Biochemist: What are the two sequences?

Structural biologist: The target is a DUF6968 domain-containing protein from Hyphomicrobiales: MIIAERELDYVSQSGKTIPVPVRLYAPEGSGKHWSCRFTIAWPDEVEKSTTYGVDQFQAIILTLQMIGSRLYLSDHHQSGNLYFELPGSGYGFPVPKIMRDVLIGDDKRFDGEG

The starting binder is a nanobody, numbered sequentially along its chain: QVQLVETGGGLVQAGGSLRLSCAASGNIDSIIIDGWFRQAPGKQRELVAAILNDGSTYYADSVKGRFTISRDNTKGSVYLQMNSLKPEDTAVYYCAAESYSARYVSYDYWGRGTQVTVSS

This is the structural model for those sequences.
């Protein structure tokens, strides 16, 4: 079911630090039709999404890129209050090639200069 | 071999508006993201706006509130509505799309670009 989890931190407007679990689920499917789910448990809602691929690996890789995209597009990221371990260091998730410009910190240093 | 084609560029006075359109010459399966980039002479190409397959959008700070990206899923066309244009928006604008394929994790497509010139 869940095959990986990472807990981010979000600092609310009141200054409280709230955990934001990110969960990756095992790919499901057969043949050349695979789906892969993820969740991001924001303070006020749980975001759920499904990404697809032609095999298990492609479905996982594309799902990781979608997680990265959803994090960077979120109001939580854009507020500057979302982080993993060190504020401003990125989240350790990839993004699609055309979104590399949005990466910050270590994400940009290791993935964004491609 | 699919190609993207931009239309709608041109010369416009500062404060004016333009709408760019991007169409594919063929079918692109499994779109992950569409984007608009721009490049002014002597500058690096920059991402201006993007729209993910779930409809989520990104805008560069320099264009927030002035530009709007949208997608017509029935036609497969992507648009960039540019309002309150400034001379600083003068650039060649490129549309891009990224999809996954059976051979690669993802594959990106680019247009040839369309010139946008904003006069004072």
């Amino acid at each position: 079911m869940i095959i990986a989890e990472r807990e981010l931190d979000y600092v609310s407007q009141s200054g409280k630090t709230i955990p934001v679990p990110v969960r990756l689920y095992a790919p499901e499917g057969s043949g050349k039709h695979w789906s892969c789910r993820f969740t991001i448990a924001w303070p006020d809602e749980v975001e759920k999404s499904t990404t697809y691929g032609v095999d298990q690996f492609q479905a996982i890789i594309l799902t990781l890129q979608m997680i990265g995209s959803r994090l960077y597009l979120s109001d939580h990221h854009q507020s500057g209050n979302l982080y993993f371990e060190l504020p401003g260091s990125g989240y350790g998730f990839p993004v699609p090639k055309i979104m590399r410009d949005v990466l910050i910190g270590d994400d940009k240093r290791f993935d964004g200069e491609g | 071999q699919v190609q993207l084609v931009e239309t709608g560029g041109g010369l416009v006075q500062a404060g004016g508006s333009l709408r760019l359109s991007c169409a594919a010459s063929g079918n692109i399966d499994s779109i992950i993201i569409d984007g608009w980039f721009r490049q002014a002479p002597g500058k690096q190409r920059e991402l201006v706006a993007a729209i993910l397959n779930d409809g989520s959008t990104y805008y560069a700070d320099s264009v927030k509130g002035r530009f709007t990206i949208s997608r017509d899923n029935t036609k497969g066309s992507v648009y960039l509505q540019m309002n309150s244009l400034k001379p600083e928006d003068t650039a060649v604008y490129y549309c891009a799309a990224e999809s996954y394929s059976a051979r690669y994790v993802s594959y990106d497509y680019w247009g040839r670009g369309t010139q946008v010139t904003v006069s004072s």

Biochemist: And the site?

Structural biologist: It spans the target's strand from Ser49 to Tyr52, a helical face including Gln58, Leu62, Met66, Arg70 and Leu73, and a loop of Pro96, Lys97, Ile98 and Met99. All structures and outcomes here are computed, and none is confirmed by experiment.

Biochemist: The first round edits the binder with Leu52→Val in CDR2 and Ala102→Tyr in CDR3. Leu52 rests on target Met66 and Leu73, while Ala102 grazes target Val54 and Gln58.

Structural biologist: The pair is expected to hurt. The shorter valine loses target Leu73. Tyrosine meets target Val54, but its bulk may shift CDR3, which loses two backbone hydrogen bonds to target Gln58.

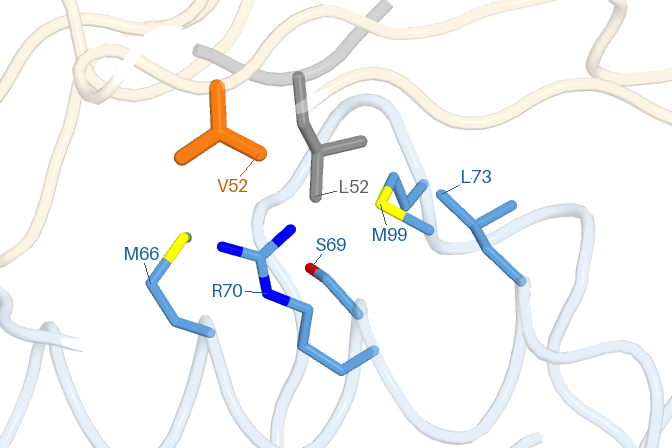
Leu52→Val near target Met66 and Leu73, with the old side chain gray, the new orange and target residues blue. The close-ups each come from a single predicted structure, whose polar contacts are dashed; the text follows the consensus of the predictions, so the two can differ.

Biochemist: What about Asn53→Met and Ser56→Ala in CDR2? Asn53 brushes target Met66, and Ser56 hydrogen-bonds to target Arg70.

Structural biologist: This better predicted binder becomes the parent sequence. Methionine lies against target Thr51 and Met66, and binder Asp54 gains a hydrogen bond to target Ser49. Those gains may outweigh losing serine's bond and binder Asp108's salt bridge to target Lys97.

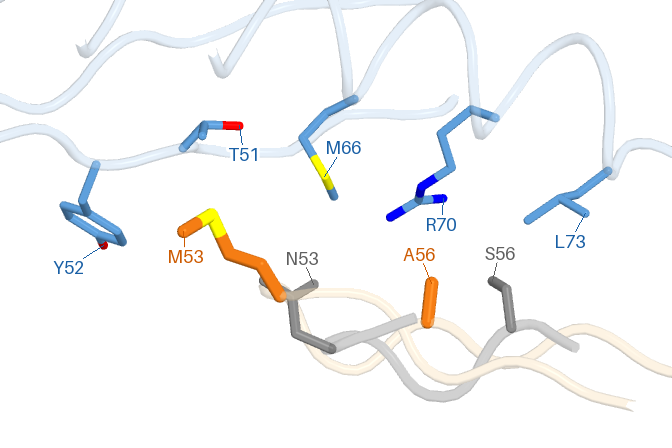
Asn53→Met and Ser56→Ala near target Thr51, Met66 and Arg70.

Biochemist: Next come Asp54→His and, in CDR3, Glu98→Phe. Besides its new bond, Asp54 forms a salt bridge with target Arg70. Glu98 hydrogen-bonds to the backbone of target Lys97 and Ile98.

Structural biologist: The calculation strongly disfavors them. All those polar links vanish, and phenylalanine's packing against target Leu62, Pro96 and Ile98 apparently cannot compensate.

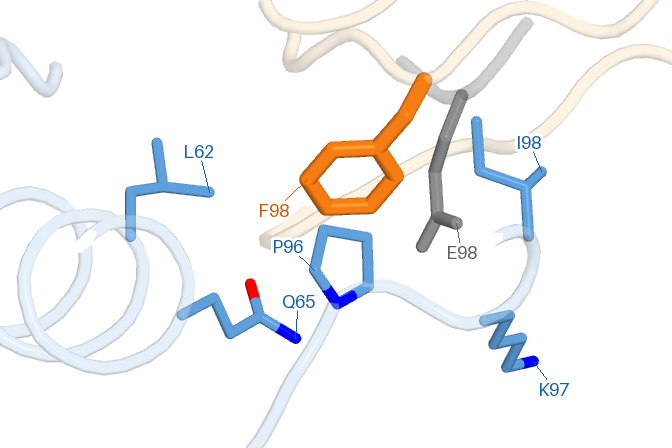
Glu98→Phe near target Leu62, Pro96, Lys97 and Ile98.

Biochemist: And Ile33→Ala in CDR1 with Arg103→Leu in CDR3? Ile33 covers target Pro96, Ile98 and Met99; Arg103 has no stable partner.

Structural biologist: That underperforms in silico. Leu103 finds no partner either, and alanine falls short of target Met99, so thinner hydrophobic packing is a plausible cause.

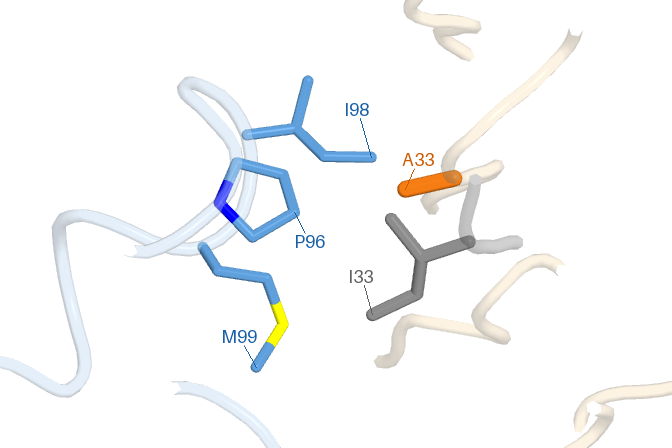
Ile33→Ala beside target Pro96, Ile98 and Met99.

Biochemist: How about Leu52→Tyr with Glu98→Trp? Leu52 now touches target Met66, Ser69, Arg70 and Leu73, and Glu98 holds the target loop's backbone.

Structural biologist: They are predicted to be harmful. Tyrosine adds hydrogen bonds to target Ser69, and tryptophan reaches target Leu62 and Gln65. Losing the bonds to the loop may cost more.

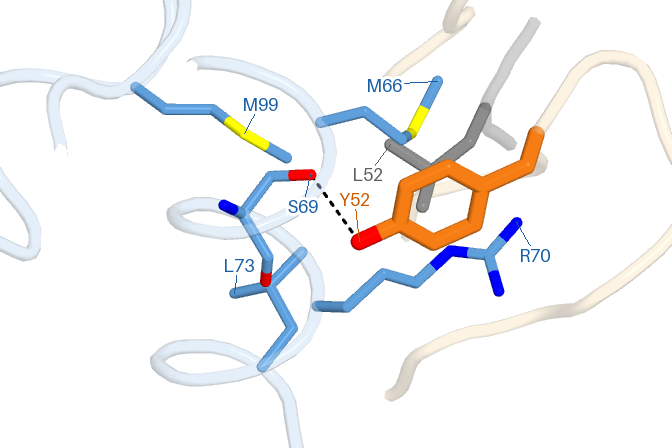
Leu52→Tyr among target Met66, Ser69, Arg70 and Leu73.

Biochemist: Then Ile32→Asp, Asp54→Tyr, Ala56→Arg and Tyr100→Gly. Ile32 contacts target Leu62 and Pro96, Asp54 target Ser49 and Arg70, and Tyr100 target Gln58 and Leu62. Ala56 skims target Arg70.

Structural biologist: This is a much poorer predicted binder, with no reliable placement. Removing hydrophobic side chains and an acid while putting positive charge near target Arg70 could all contribute.

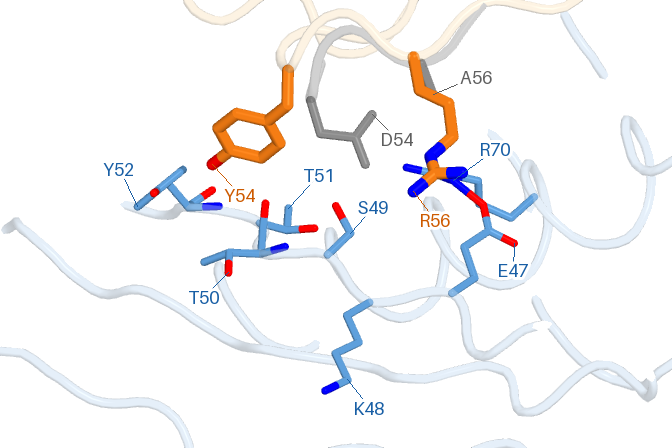
Asp54→Tyr and Ala56→Arg, overlaid on the parent's pose, near target Ser49 and Arg70.

Biochemist: What of Asp34→Asn, Thr57→Ile, Val105→Glu and Asp108→Ile? Only Asp108, in CDR3, has a steady contact, against target Lys97.

Structural biologist: The calculation favors the set, and all four enter the parent sequence. Ile108 packs against target Lys97 and Ile98, and framework Leu47 joins it at the latter. Ile57 grazes target Leu73, while Asn34 and Glu105 make no lasting contact. Better burial of the loop may explain the gain, though no edit is isolated.

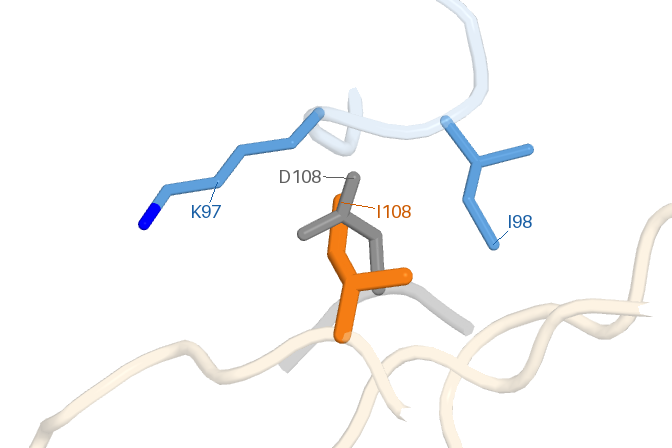
Asp108→Ile beside target Lys97 and Ile98.

Biochemist: Suppose Ile57→Thr accompanies Tyr104→Phe in CDR3. Ile57 is only just touching target Leu73. Tyr104 hydrogen-bonds to target Asp55 and leans on target Gln58 and Ile61.

Structural biologist: They are predicted to be harmless, without benefit, so the parent stays. Threonine makes the same faint contact and phenylalanine loses tyrosine's, suggesting those add little.

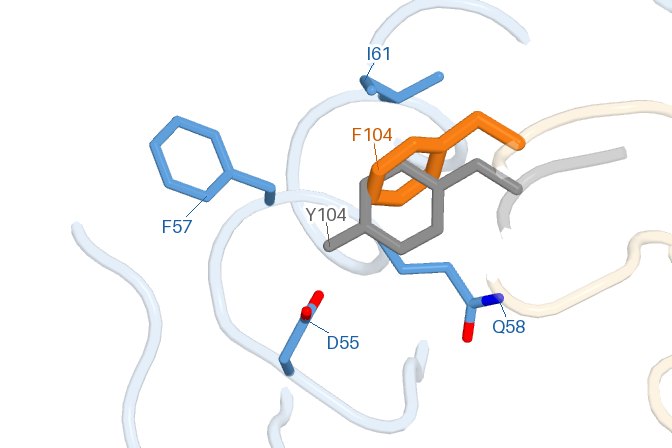
Tyr104→Phe near target Asp55, Gln58 and Ile61.

Biochemist: Now Ile33→Lys, Ile57→Met, Tyr104→Trp and Ser106→Arg. Ile33 sits on the target loop, Ile57 near target Leu73 and Tyr104 by target Asp55. Ser106's backbone bonds to target Lys97.

Structural biologist: Expect these to hurt badly. No dependable pose emerges. Two new positive charges by a largely hydrophobic, lysine-bearing loop are possible culprits.

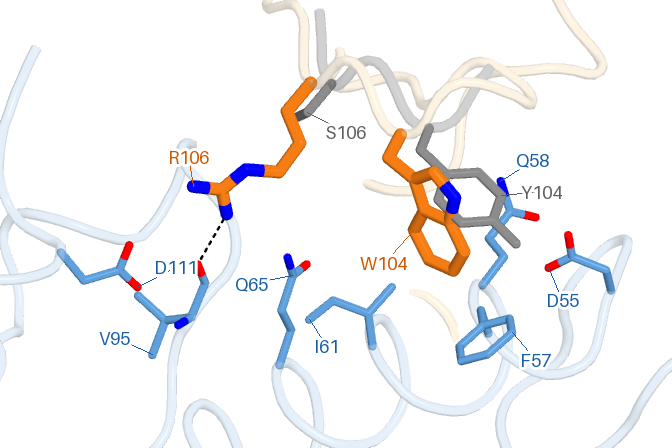
Tyr104→Trp and Ser106→Arg near target Asp55, Gln58, Ile61 and Gln65.

Biochemist: And Ile33→Leu, Ala50→Val, Leu52→Pro and Ser106→Trp? Ile33 and Ser106 engage the target loop, Ala50 brushes it, and Leu52 contacts target Met66 and Ser69.

Structural biologist: That variant severely underperforms in silico, and its position is uncertain. Proline might distort CDR2, or the added bulk might crowd the loop.

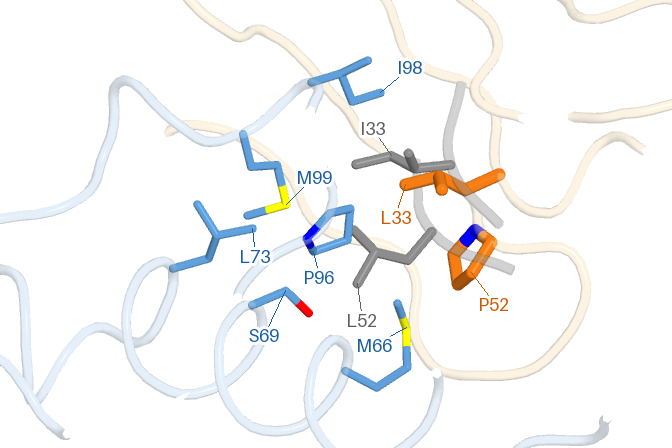
Ile33→Leu and Leu52→Pro near target Met66, Ser69, Ile98 and Met99.

Biochemist: Consider Ile33→Arg, Asp54→Gly, Tyr58→Arg and Tyr104→Glu. Ile33 covers the target loop, Asp54 pairs with target Arg70, Tyr58 lies on target Leu73, Met99 and Val102, and Tyr104 bonds to target Asp55.

Structural biologist: They are heavily disfavored by the calculation, which settles on no convincing complex. Charges facing hydrophobic surfaces probably fit poorly, and glycine cannot form the salt bridge.

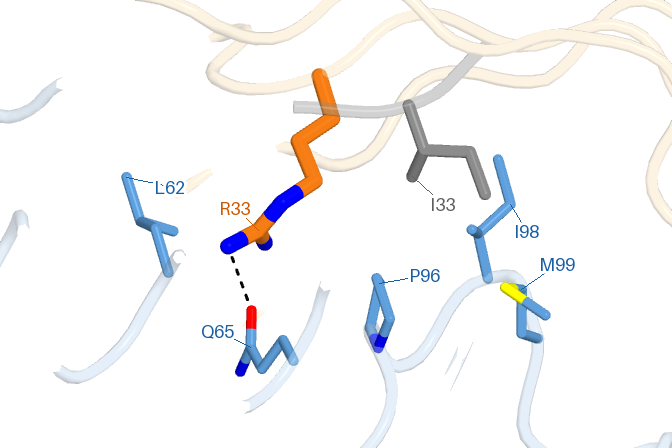
Ile33→Arg near target Pro96, Ile98 and Met99.

Biochemist: What about Ile32→Tyr, Glu98→Asp, Tyr100→Trp and Ser101→Phe? Ile32 spans target Leu62 and Pro96, and Glu98 grips the loop. Tyr100 touches target Leu62 and bonds to target Gln65, while Ser101's backbone bonds to target Gln58.

Structural biologist: The result is a poorer predicted binder. Tyr32 keeps only target Leu62, Trp100 moves to target Gln58, and Phe101 loses contact. Asp98 retains just one backbone bond, perhaps for lack of reach.

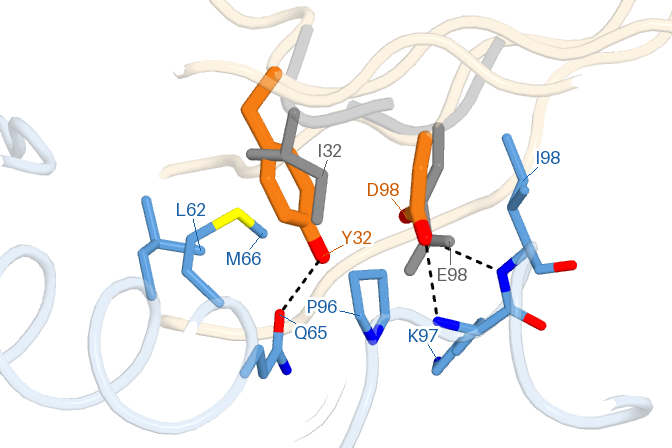
Glu98→Asp and Ile32→Tyr near target Leu62, Pro96, Lys97 and Ile98.

Biochemist: And Tyr100→Arg with Tyr104→Phe? The tyrosines bond to target Gln65 and Asp55, respectively.

Structural biologist: The calculation is essentially indifferent, and the parent stands. Arginine rests on target Gln58, and phenylalanine has no steady partner. Neither hydroxyl seems essential.

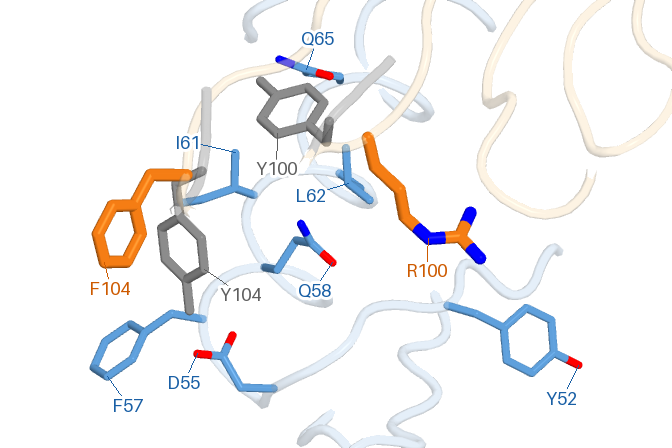
Tyr100→Arg and Tyr104→Phe near target Asp55, Gln58, Leu62 and Gln65.

Biochemist: Next, Ala97→Leu with Tyr104→Phe. Ala97 hardly reaches target Ile98, and Tyr104 has its bond to target Asp55.

Structural biologist: Little change is expected, so neither is kept. Phenylalanine again disengages, and leucine still only grazes target Ile98, so its extra bulk probably adds little interface.

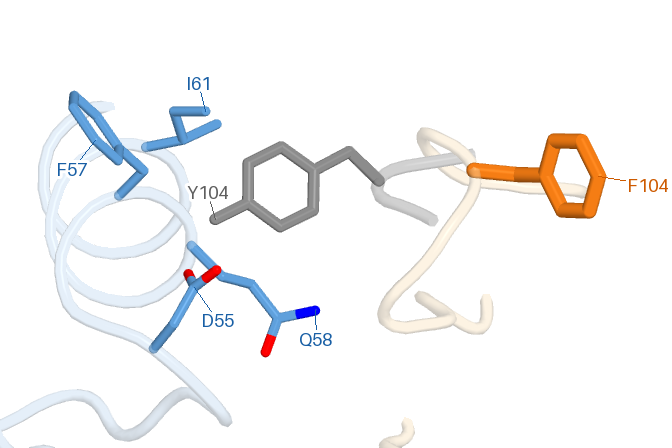
Tyr104→Phe beside target Asp55, Phe57, Gln58 and Ile61.

Biochemist: Then Tyr104→Phe with Ile108→Asp? Tyr104 sits by target Asp55, and Ile108 lies against target Lys97 and Ile98.

Structural biologist: This pairing is predicted to be harmful. Phenylalanine now contacts target Asp55, Phe57 and Gln58, but aspartate lets go of the loop, and binder Leu47 loses target Ile98. Since Tyr104→Phe appears in three neutral rounds, losing Ile108 is the likelier cause.

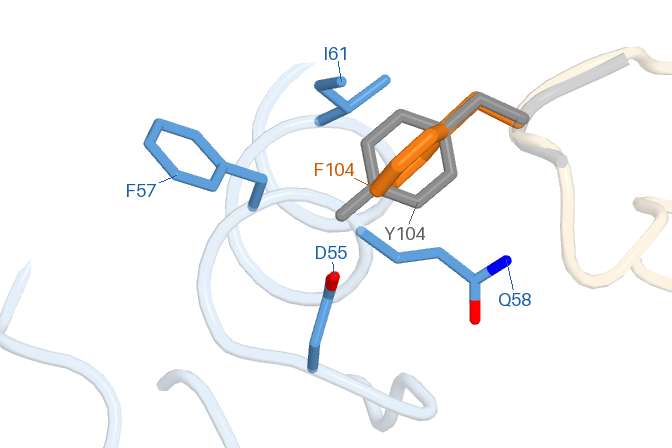
Tyr104→Phe with target Asp55, Phe57, Gln58 and Ile61.

Biochemist: How do Ile33→Pro and Asp54→Ser fare? Ile33 packs against the target loop, and Asp54 links target Ser49 and Arg70.

Structural biologist: They underperform in silico. Proline loses the loop, neighboring binder Ile32 loses its contacts too, and serine merely touches target Met66. Either the lost packing or the lost polar links could be responsible.

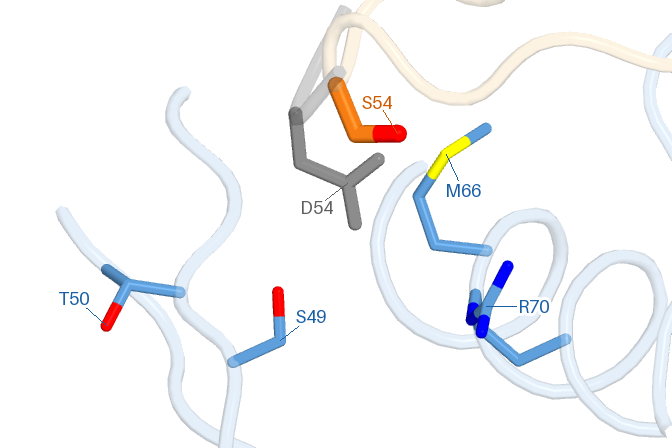
Asp54→Ser near target Ser49, Met66 and Arg70.

Biochemist: And Gly35→Arg in CDR1 with Asp54→Tyr? Gly35 just brushes target Ile98, and Asp54 pairs with target Arg70.

Structural biologist: These are expected to hurt greatly, and no trustworthy pose results. Arginine may not suit the space by target Ile98, and tyrosine lacks the charge for a salt bridge.

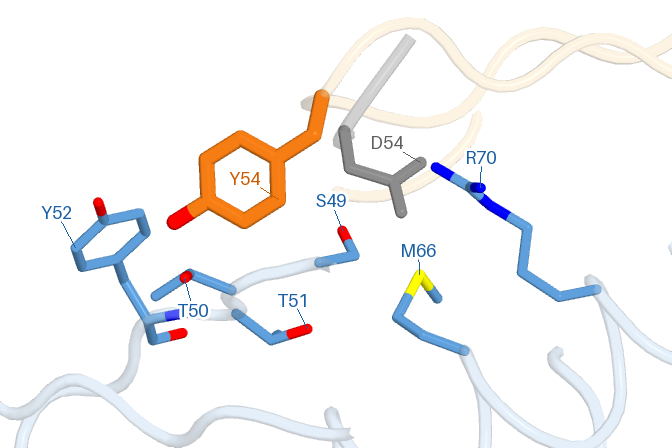
Asp54→Tyr, superimposed on the parent's pose, near target Ser49, Met66 and Arg70.

Biochemist: What about Gly35→Asp with Leu52→Met? Gly35 lies near target Ile98, and Leu52 rests on target Met66 and Ser69.

Structural biologist: That gives a far poorer predicted binder. Methionine keeps both contacts and adds target Leu73. Aspartate presses on target Ile98, which loses packing from binder Leu47 and Glu98, so a charge intruding on this hydrophobic cluster is the likelier problem.

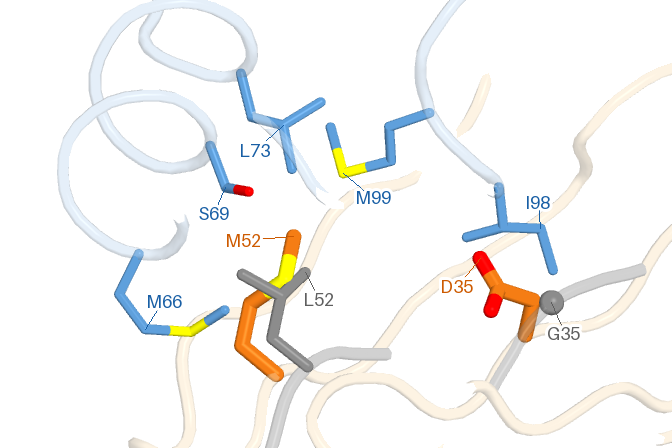
Leu52→Met and Gly35→Asp near target Met66, Ser69, Leu73 and Ile98.

Biochemist: Which design is best overall?

Structural biologist: The one carrying Asp34→Asn, Asn53→Met, Ser56→Ala, Thr57→Ile, Val105→Glu and Asp108→Ile. It far outperforms the start in silico, with a confidently modelled interface: QVQLVETGGGLVQAGGSLRLSCAASGNIDSIIINGWFRQAPGKQRELVAAILMDGAIYYADSVKGRFTISRDNTKGSVYLQMNSLKPEDTAVYYCAAESYSARYESYIYWGRGTQVTVSS

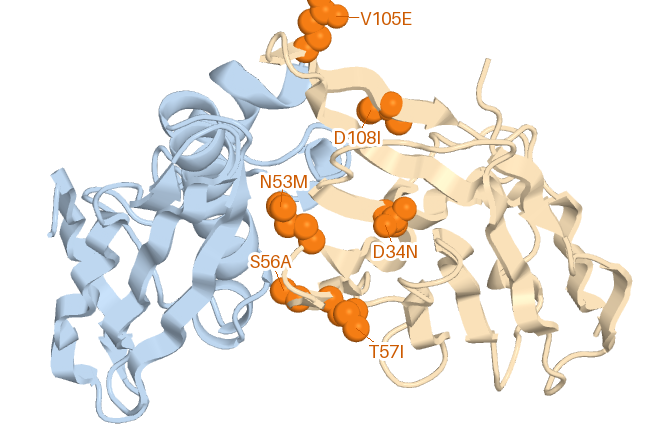
The final complex, target pale blue and binder pale orange, with side chains that differ from the start as orange spheres.

Biochemist: So what does this target want?

Structural biologist: The predictions favor hydrophobic cover for the target loop, especially its Ile98, from binder Ile32, Ile33, Phe37, Leu47 and Ile108, with binder Glu98 bonding to the loop's backbone. In CDR2 they favor an acid at 54, facing target Ser49 and Arg70, and packing from Leu52, Met53 and Tyr58 along the target's helix and strand. Binder positions 57, 97, 100 and 104 tolerate some change.

They disfavor charged or smaller residues at binder position 33, charged replacements for Gly35, aromatic or shorter ones for Glu98, and removing Asp54 or Ile108. Every round combines edits, so these individual preferences remain inferences.